The target is a TIGR01244 family protein from Hoeflea phototrophica, possibly just one domain of it, and the binder is a 121-residue nanobody. Every structure and binding effect described here is predicted by computation, not measured.

Target sequence: MQVLASTGGTGVARGTLTPRRPLPKPCTQQFLPPLRPRRAASLQKTGIVMDLRPINETYSVAGQISAEDLEAIKAAGFKSIVCHRPDGEAPDQPGFDSVKQAAEALGLEVRHIPIGPMGVTADAVREMVDAIEEMPQPMLGYCRSGARSTSVYQHTAHLRG

Starting nanobody: QVQLQESGGGLEQPGGSLRLSCATSGVLSPLANMGWYRQAPGKQRELVATFWGLGAPEYADFVEGRFTISRDNAKNTVYLQMNGLRPEDTAVYYCHANDLDLDLGISSNYWGQGTQVTVSS

Co-folded model of the target and the binder:
């Protein structure tokens, strides 16, 4: 296997003639440009409290959710949730058990497949394959920003039956 | 064998800027994770920013929009642009990569030796 680690960002480091790139991020309230990342998930103006990003027809990702988000998640048609964030990464982070209890009260299936700071492990990928095969779809994966939930799903691509 | 080499640290005043670079030798898979961690004296090493494979980068909450991670495919290099520096950003900054070989079941972690960033108070 032979590939440079090289899918770098576009544009921002480049000089003047930038294409109309997507901003390096959803950072803002009234568009003071640098959004606090934590408010980037606020979609209250659209009736959705968090930023959902579909990966395909059966899997979407989001940043950290809380129990208050779960009614909207269910109303959007999701049947299951996988948390990829270890507990205790931030002092104000909702614990997985509190999200789990609230999700189960609404009839959503939920699993915890934590992906720690050192990276995606083979065990996590195998657990994620199991979740994809066993849990009802569509499925929502979440972590702090959705990035780990996207990455572990990409690792399952050749293993999904 | 993958090796990572950081550069660009130094001493800066509050509000100042630094740009860290991490050059990679060797080969990582396209889904490898690569980014920056930091460790202040007496504290645990913590994520600053990382690319999780091919997707958008993830930033720690304390970054608050001040740092931007980027990469340059032609140079096999990942950068961390650090703006709005604060005394609490003082730490050793480490480049990190994680590469997973699913066929062998092996997760490999690579670390650079670190570059010191010091922000005066």
């Amino acid at each position: 296997m032979q590939v440079l680690a090289s899918t770098g960002g576009t544009g921002v480091a480049r000089g003047t003639l930038t294409p109309r790139r997507p901003l390096p991020k959803p950072c803002t309230q009234q568009f003071l440009p640098p959004l606090r990342p934590r408010r980037a998930a606020s979609l209250q103006k659209t009736g959705i409290v968090m930023d959902l990003r579909p990966i395909n027809e059966t899997y979407s990702v989001a940043g950290q959710i809380s129990a208050e988000d779960l009614e909207a998640i269910k109303a959007a048609g999701f049947k299951s949730i996988v948390c990829h964030r270890p507990d205790g990464e931030a002092p104000d982070q909702p614990g997985f058990d509190s999200v789990k209890q609230a999700a189960e009260a609404l009839g959503l299936e939920v699993r915890h497949i934590p992906i720690g700071p050192m990276g995606v492990t083979a065990d996590a990928v195998r657990e994620m394959v199991d979740a994809i095969e066993e849990m009802p779809q569509p499925m929502l994966g979440y972590c702090r920003s959705g990035a780990r939930s996207t990455s572990v799903y990409q690792h399952t691509a050749h293993l999904r039956g | 064998q993958v090796q990572l080499q950081e550069s660009g640290g130094g001493l800066e005043q509050p509000g100042g800027s630094l740009r860290l670079s991490c050059a990679t030798s060797g080969v990582l898979s396209p889904l490898a994770n690569m980014g920056w961690y930091r460790q202040a004296p007496g504290k645990q090493r913590e994520l600053v920013a990382t690319f999780w494979g091919l997707g958008a980068p993830e930033y720690a909450d304390f970054v608050e929009g001040r740092f931007t991670i980027s990469r340059d495919n032609a140079k096999n290099t990942v950068y961390l642009q650090m703006n709005g520096l604060r005394p609490e950003d003082t730490a050793v900054y480490y480049c990190h990569a994680n590469d997973l070989d699913l066929d062998l079941g092996i997760s490999s972690n690579y670390w650079g030796q670190g570059t010191q960033v010091t922000v005066s108070s």

Numbering is sequential along each chain, not an antibody scheme. The site comprises the target's Ile115–Thr121 loop, a second loop bearing Arg144, and helices carrying Ala122, Val125, Arg148, Gln154, His155 and His158. Mutated residues always belong to the binder, and their contacts to the target. Each trial starts from the best design so far and is compared with it; only favored mutations are kept.

## Trial 1

Ser29 in CDR1 has no stable contact with the target. What does S29A do?

Prediction: The calculation has no real preference, so Ser29 stays. The pose moves, but alanine finds no lasting partner either, suggesting the hydroxyl matters little.

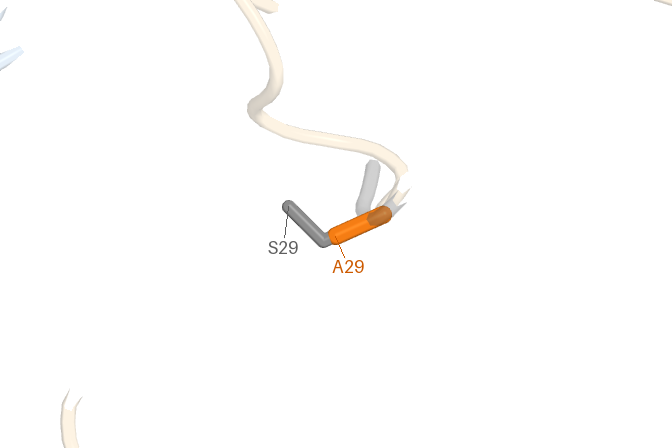
S29A, with the old binder overlaid on the new pose and no target residue near enough to draw; close-ups show old side chains gray, new ones orange and target residues blue. The close-ups each come from a single predicted structure, whose polar contacts are dashed; the description keeps to bonds found in a majority of the models.

## Trial 2

Leu31 in CDR1 rests against Gln154 and His155, while Ser107 in CDR3 grazes Val120. How do L31V and S107D fare together?

Prediction: The pair is disfavored. Asp107 meets Thr121 and Ala122, hydrogen-bonding to the latter's backbone, but the shorter Val31 loses Gln154, and the binder's Trp52 loses Ile115. The lost packing may outweigh the gains.

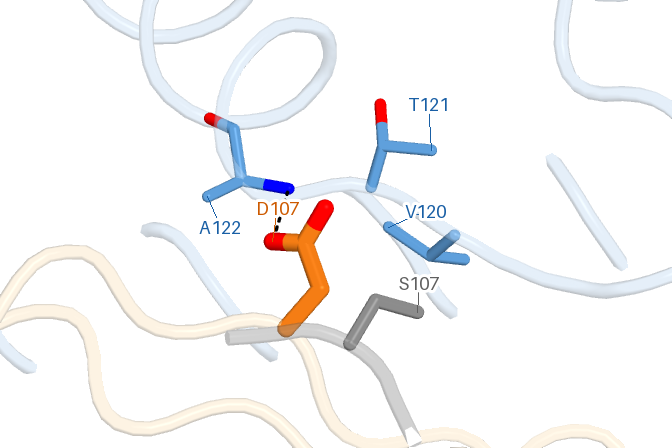
S107D beside target Val120, Thr121 and Ala122.

## Trial 3

Leu54 in CDR2 only brushes Gln154. What follows from L54Y?

Prediction: The calculation favors it, and Tyr54 is carried forward. The ring touches Val3 and Gln154 only lightly, but the pose shifts and the binder's Trp52 gains Ser151. The benefit may come from this reseating.

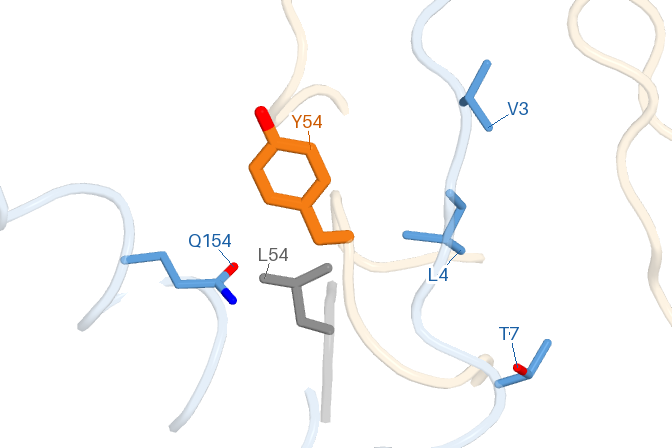
L54Y with target Val3, Leu4, Thr7 and Gln154.

## Trial 4

Tyr54 lies lightly against Val3 and Gln154. How does Y54I compare?

Prediction: Isoleucine is disfavored. It only skims Gln154, and the binder's Trp52 loses Val120 and Ser151. Like leucine, it may lack the reach to seat CDR2 as tyrosine does.

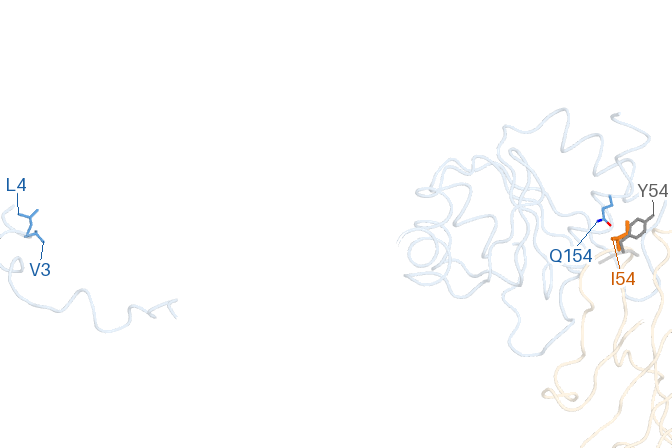
Y54I near target Val3, Leu4 and Gln154.

## Trial 5

Trp52 in CDR2 nestles among Ile115, Pro117, Gly119, Val120, Ala147, Arg148 and Ser151. What happens with W52E?

Prediction: It is strongly disfavored by the calculation, which finds no reliable binding mode. Glutamate probably cannot fill this largely nonpolar hollow, and burying its charge would be costly even near Arg148.

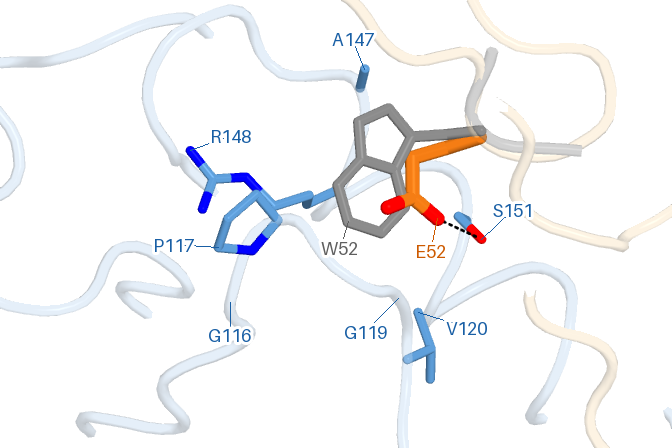
W52E amid target Gly116, Pro117, Gly119, Val120, Ala147, Arg148 and Ser151.

## Trial 6

Leu102 in CDR3 leans on Val125. What is the effect of L102P?

Prediction: The calculation heavily disfavors proline. It holds no lasting contact, and the binder's Trp52 slips off Pro117 and Ser151. Proline likely both removes hydrophobic reach and constrains the loop's backbone.

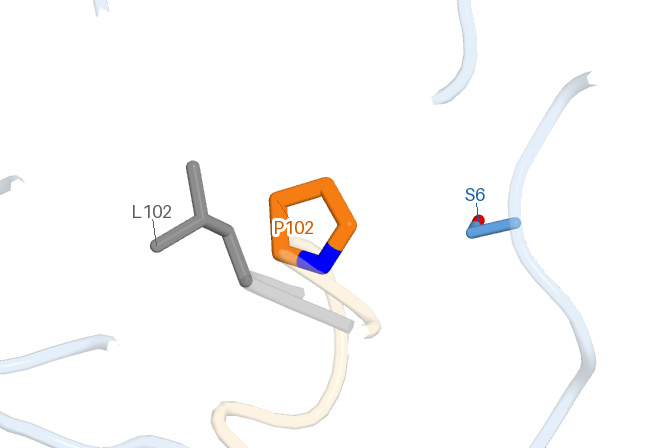
L102P near target Ser6, with the old binder overlaid on the new pose.

## Trial 7

In CDR3, Asn98 lies against Met118 and Gly119, and Leu102 against Val125. What do N98Y and L102Y do together?

Prediction: This pair is favored and joins Tyr54 in the best design so far. Tyr98 keeps Met118 and Gly119, adds Val120 and hydrogen-bonds to its backbone. Tyr102 spans Ala122, Val125 and Leu159. Both rings plausibly cover more nonpolar surface, though neither can be credited alone.

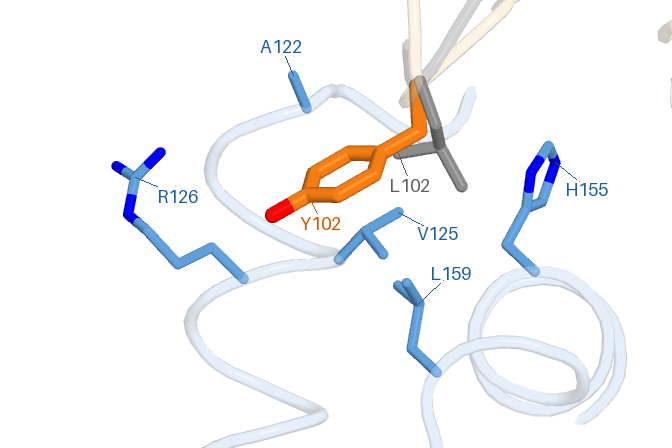
L102Y with target Ala122, Val125, Arg126, His155 and Leu159.

## Trial 8

Gly55 in CDR2 has no steady partner, and Asp103 in CDR3 hydrogen-bonds to His158. How is G55I with D103R judged?

Prediction: The combination is strongly disfavored, and its placement is uncertain. Isoleucine may restrict a turn that needs glycine's flexibility, while arginine cannot accept a hydrogen bond as aspartate does. Either could be responsible.

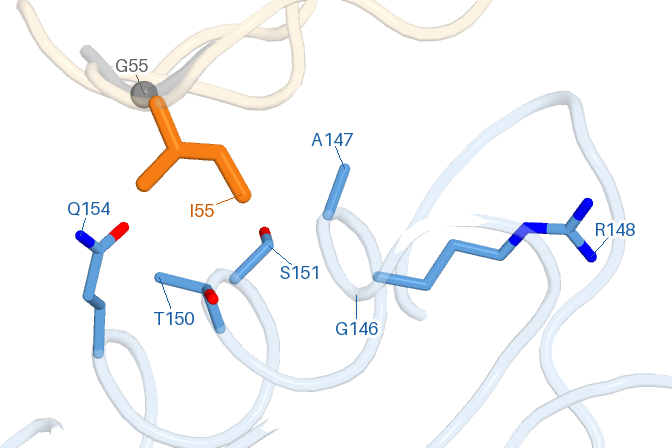
G55I overlaid on the earlier pose, near target Gly146, Ala147, Arg148, Thr150, Ser151 and Gln154.

## Trial 9

Asp103 bonds to His158, and Asn109 in CDR3 touches Met118. What about D103R with N109Q?

Prediction: The calculation disfavors these by a wide margin and gives no trustworthy complex. The charge reversal is a shared suspect with trial 8, although the longer glutamine might also fit poorly against Met118.

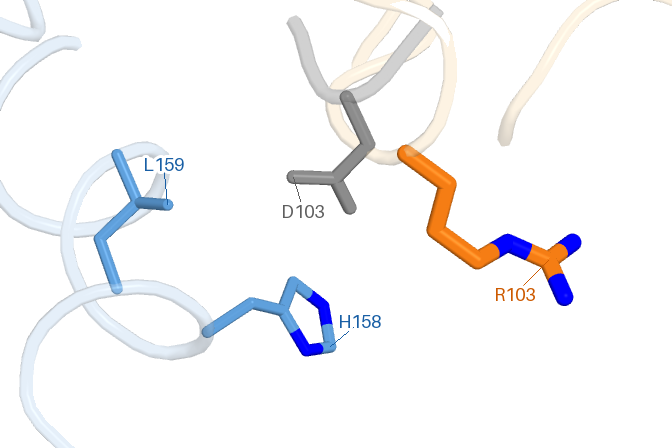
D103R beside target His158 and Leu159.

## Trial 10

Tyr54 now rests on Gln154, and Asp103 pairs with His158. What results from Y54E and D103P?

Prediction: Both together are sharply disfavored, with no dependable pose. Removing the ring and the carboxylate may loosen CDR2 and CDR3 at once, and proline could also distort its loop.

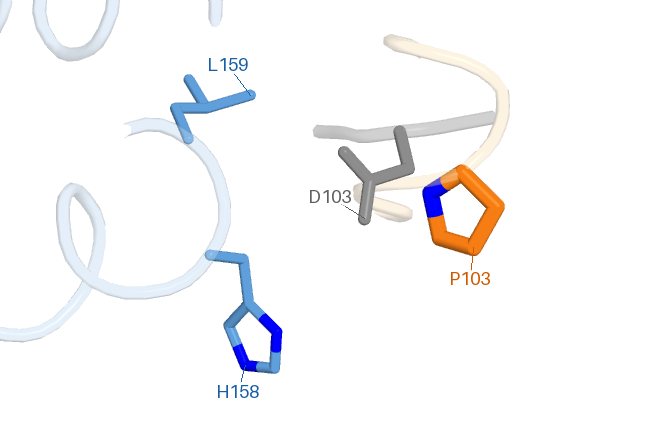
D103P next to target His158 and Leu159.

## Trial 11

Tyr102 covers Ala122, Val125 and Leu159, beside Asp103 and its bond to His158. How does Y102L fare with D103R?

Prediction: The variant is heavily disfavored and cannot be placed reliably. Leu102 was compatible with a defined pose in earlier designs, so suspicion falls more on Arg103, though that mutation is never tested alone.

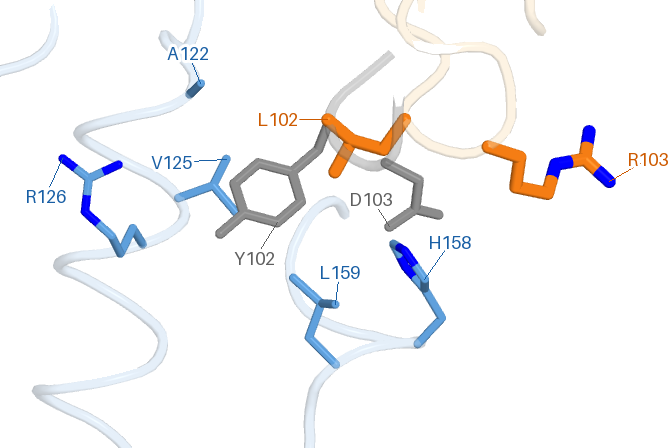
Y102L and D103R overlaid on the earlier pose, with target Ala122, Val125, Arg126, His158 and Leu159.

## Trial 12

Neither Gly55 in CDR2 nor Gly105 in CDR3 holds a steady contact. What comes of G55I and G105L?

Prediction: The calculation strongly disfavors them. Ile55 reaches Thr150 and Ser151, and Leu105 grazes Leu17. However, the binder's Tyr54 leaves Gln154, and its Tyr102 trades Ala122 and Leu159 for His155. Added bulk or stiffness seems to displace useful contacts.

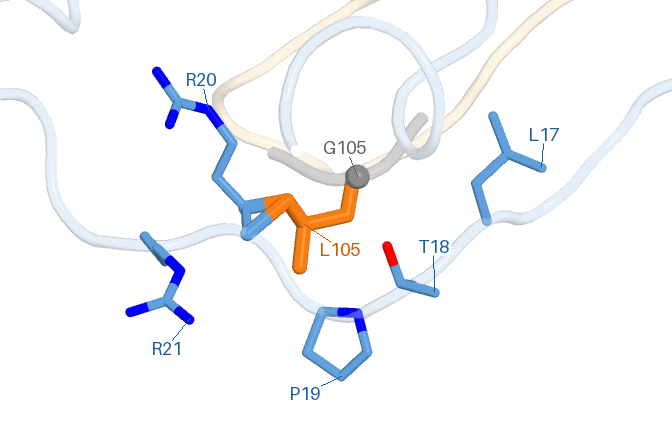
G105L near target Leu17, Thr18, Pro19, Arg20 and Arg21, with the old binder overlaid on the new pose.

## Trial 13

Asn33 in CDR1 skims Pro117, Met118 and Gly119; Leu100 in CDR3 sits against Thr121, Ala122 and His155. How do N33Q and L100E score?

Prediction: They are greatly disfavored, and no convincing arrangement emerges. A charge in leucine's snug position is the likelier cause, but glutamine could also crowd the target loop.

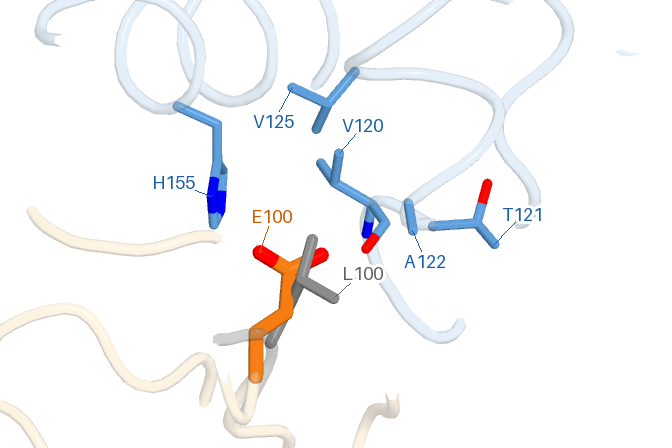
L100E overlaid on the earlier pose, among target Val120, Thr121, Ala122, Val125 and His155.

## Trial 14

Leu104 in CDR3 makes no persistent contact. What does L104T change?

Prediction: Threonine is disfavored by the calculation. It brushes Ala13 and Thr16, while the binder's Tyr54 loses Gln154 in a shifted pose. The local contacts offer no clear explanation.

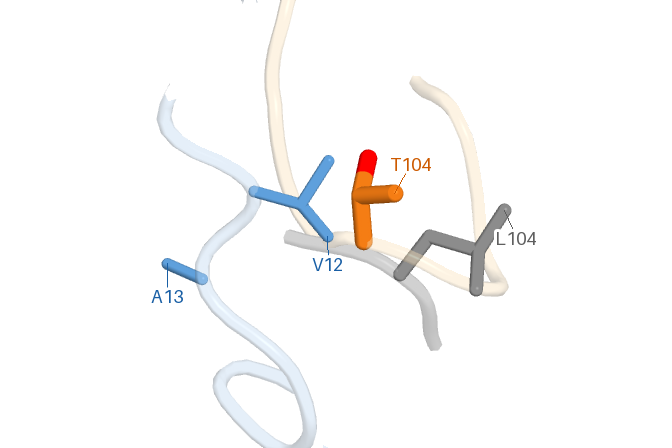
L104T near target Val12 and Ala13, with the old binder overlaid on the new pose.

## Trial 15

Glu58 in CDR2 hydrogen-bonds to Ser145 and forms a salt bridge with Arg148. Tyr98 lies along Met118, Gly119 and Val120, bonding to the Val120 backbone. What do E58D and Y98R bring?

Prediction: The pair is strongly disfavored, leaving the pose unresolved. Aspartate keeps the charge but may fall short of its partners, and arginine probably suits the nonpolar loop less than a ring does.

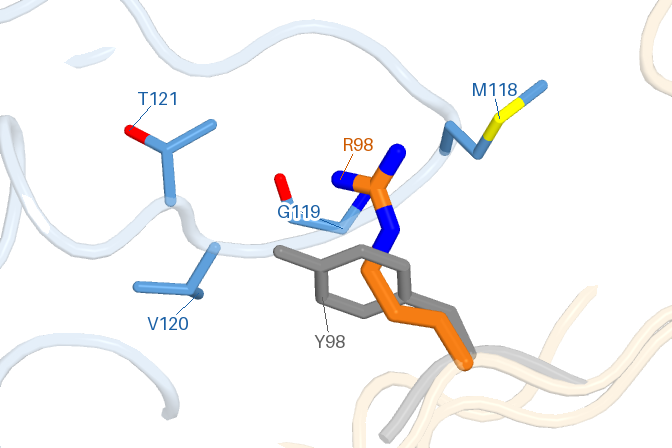
Y98R overlaid on the earlier pose, along target Met118, Gly119, Val120 and Thr121.

## Trial 16

Glu58 engages Ser145 and Arg148, while Tyr102 contacts Ala122, Val125 and Leu159. What is the effect of E58Y with Y102F?

Prediction: The calculation disfavors this by a large margin, with no credible binding mode. Phenylalanine retains the ring, so the lost salt bridge is the more plausible cause, although tyrosine's hydroxyl at 102 may matter too.

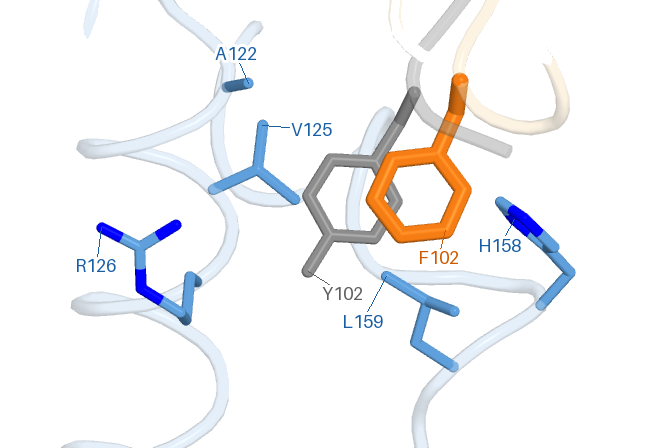
Y102F overlaid on the earlier pose, with target Ala122, Val125, Arg126, His158 and Leu159.

## What the target wants

The best design overall comes from trial 7 and carries L54Y, N98Y and L102Y. The calculation strongly favors it over the start and models its interface with confidence.

Final nanobody: QVQLQESGGGLEQPGGSLRLSCATSGVLSPLANMGWYRQAPGKQRELVATFWGYGAPEYADFVEGRFTISRDNAKNTVYLQMNGLRPEDTAVYYCHAYDLDYDLGISSNYWGQGTQVTVSS

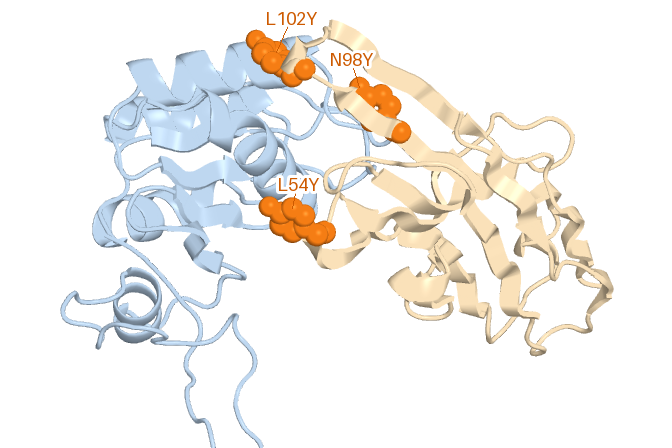
The whole final complex, with the target pale blue, the binder pale orange and the mutated side chains as orange spheres.

The predictions favor large aromatic side chains on this target's nonpolar patches: binder Trp52 between the Ile115–Thr121 loop and the Ala147–Ser151 helix, Tyr98 along Met118–Val120, and Tyr102 across Ala122, Val125 and Leu159. Tyrosine also outperforms leucine and isoleucine at 54, beside Gln154. The binder's Leu31 and Leu100 add packing at His155, while its His96, Asn109 and Trp111 gather around Met118.

Acidic binder residues appear to suit the edges, with Glu58 facing Arg148, Asp61 facing Arg144 and Asp103 facing His158, though the support comes from modelled contacts and paired mutations. The predictions argue against glutamate at 52 and proline at 102. More tentatively, they discourage charges at 98 and 100, replacing Glu58 or Asp103, and adding bulk at Gly55 and Gly105.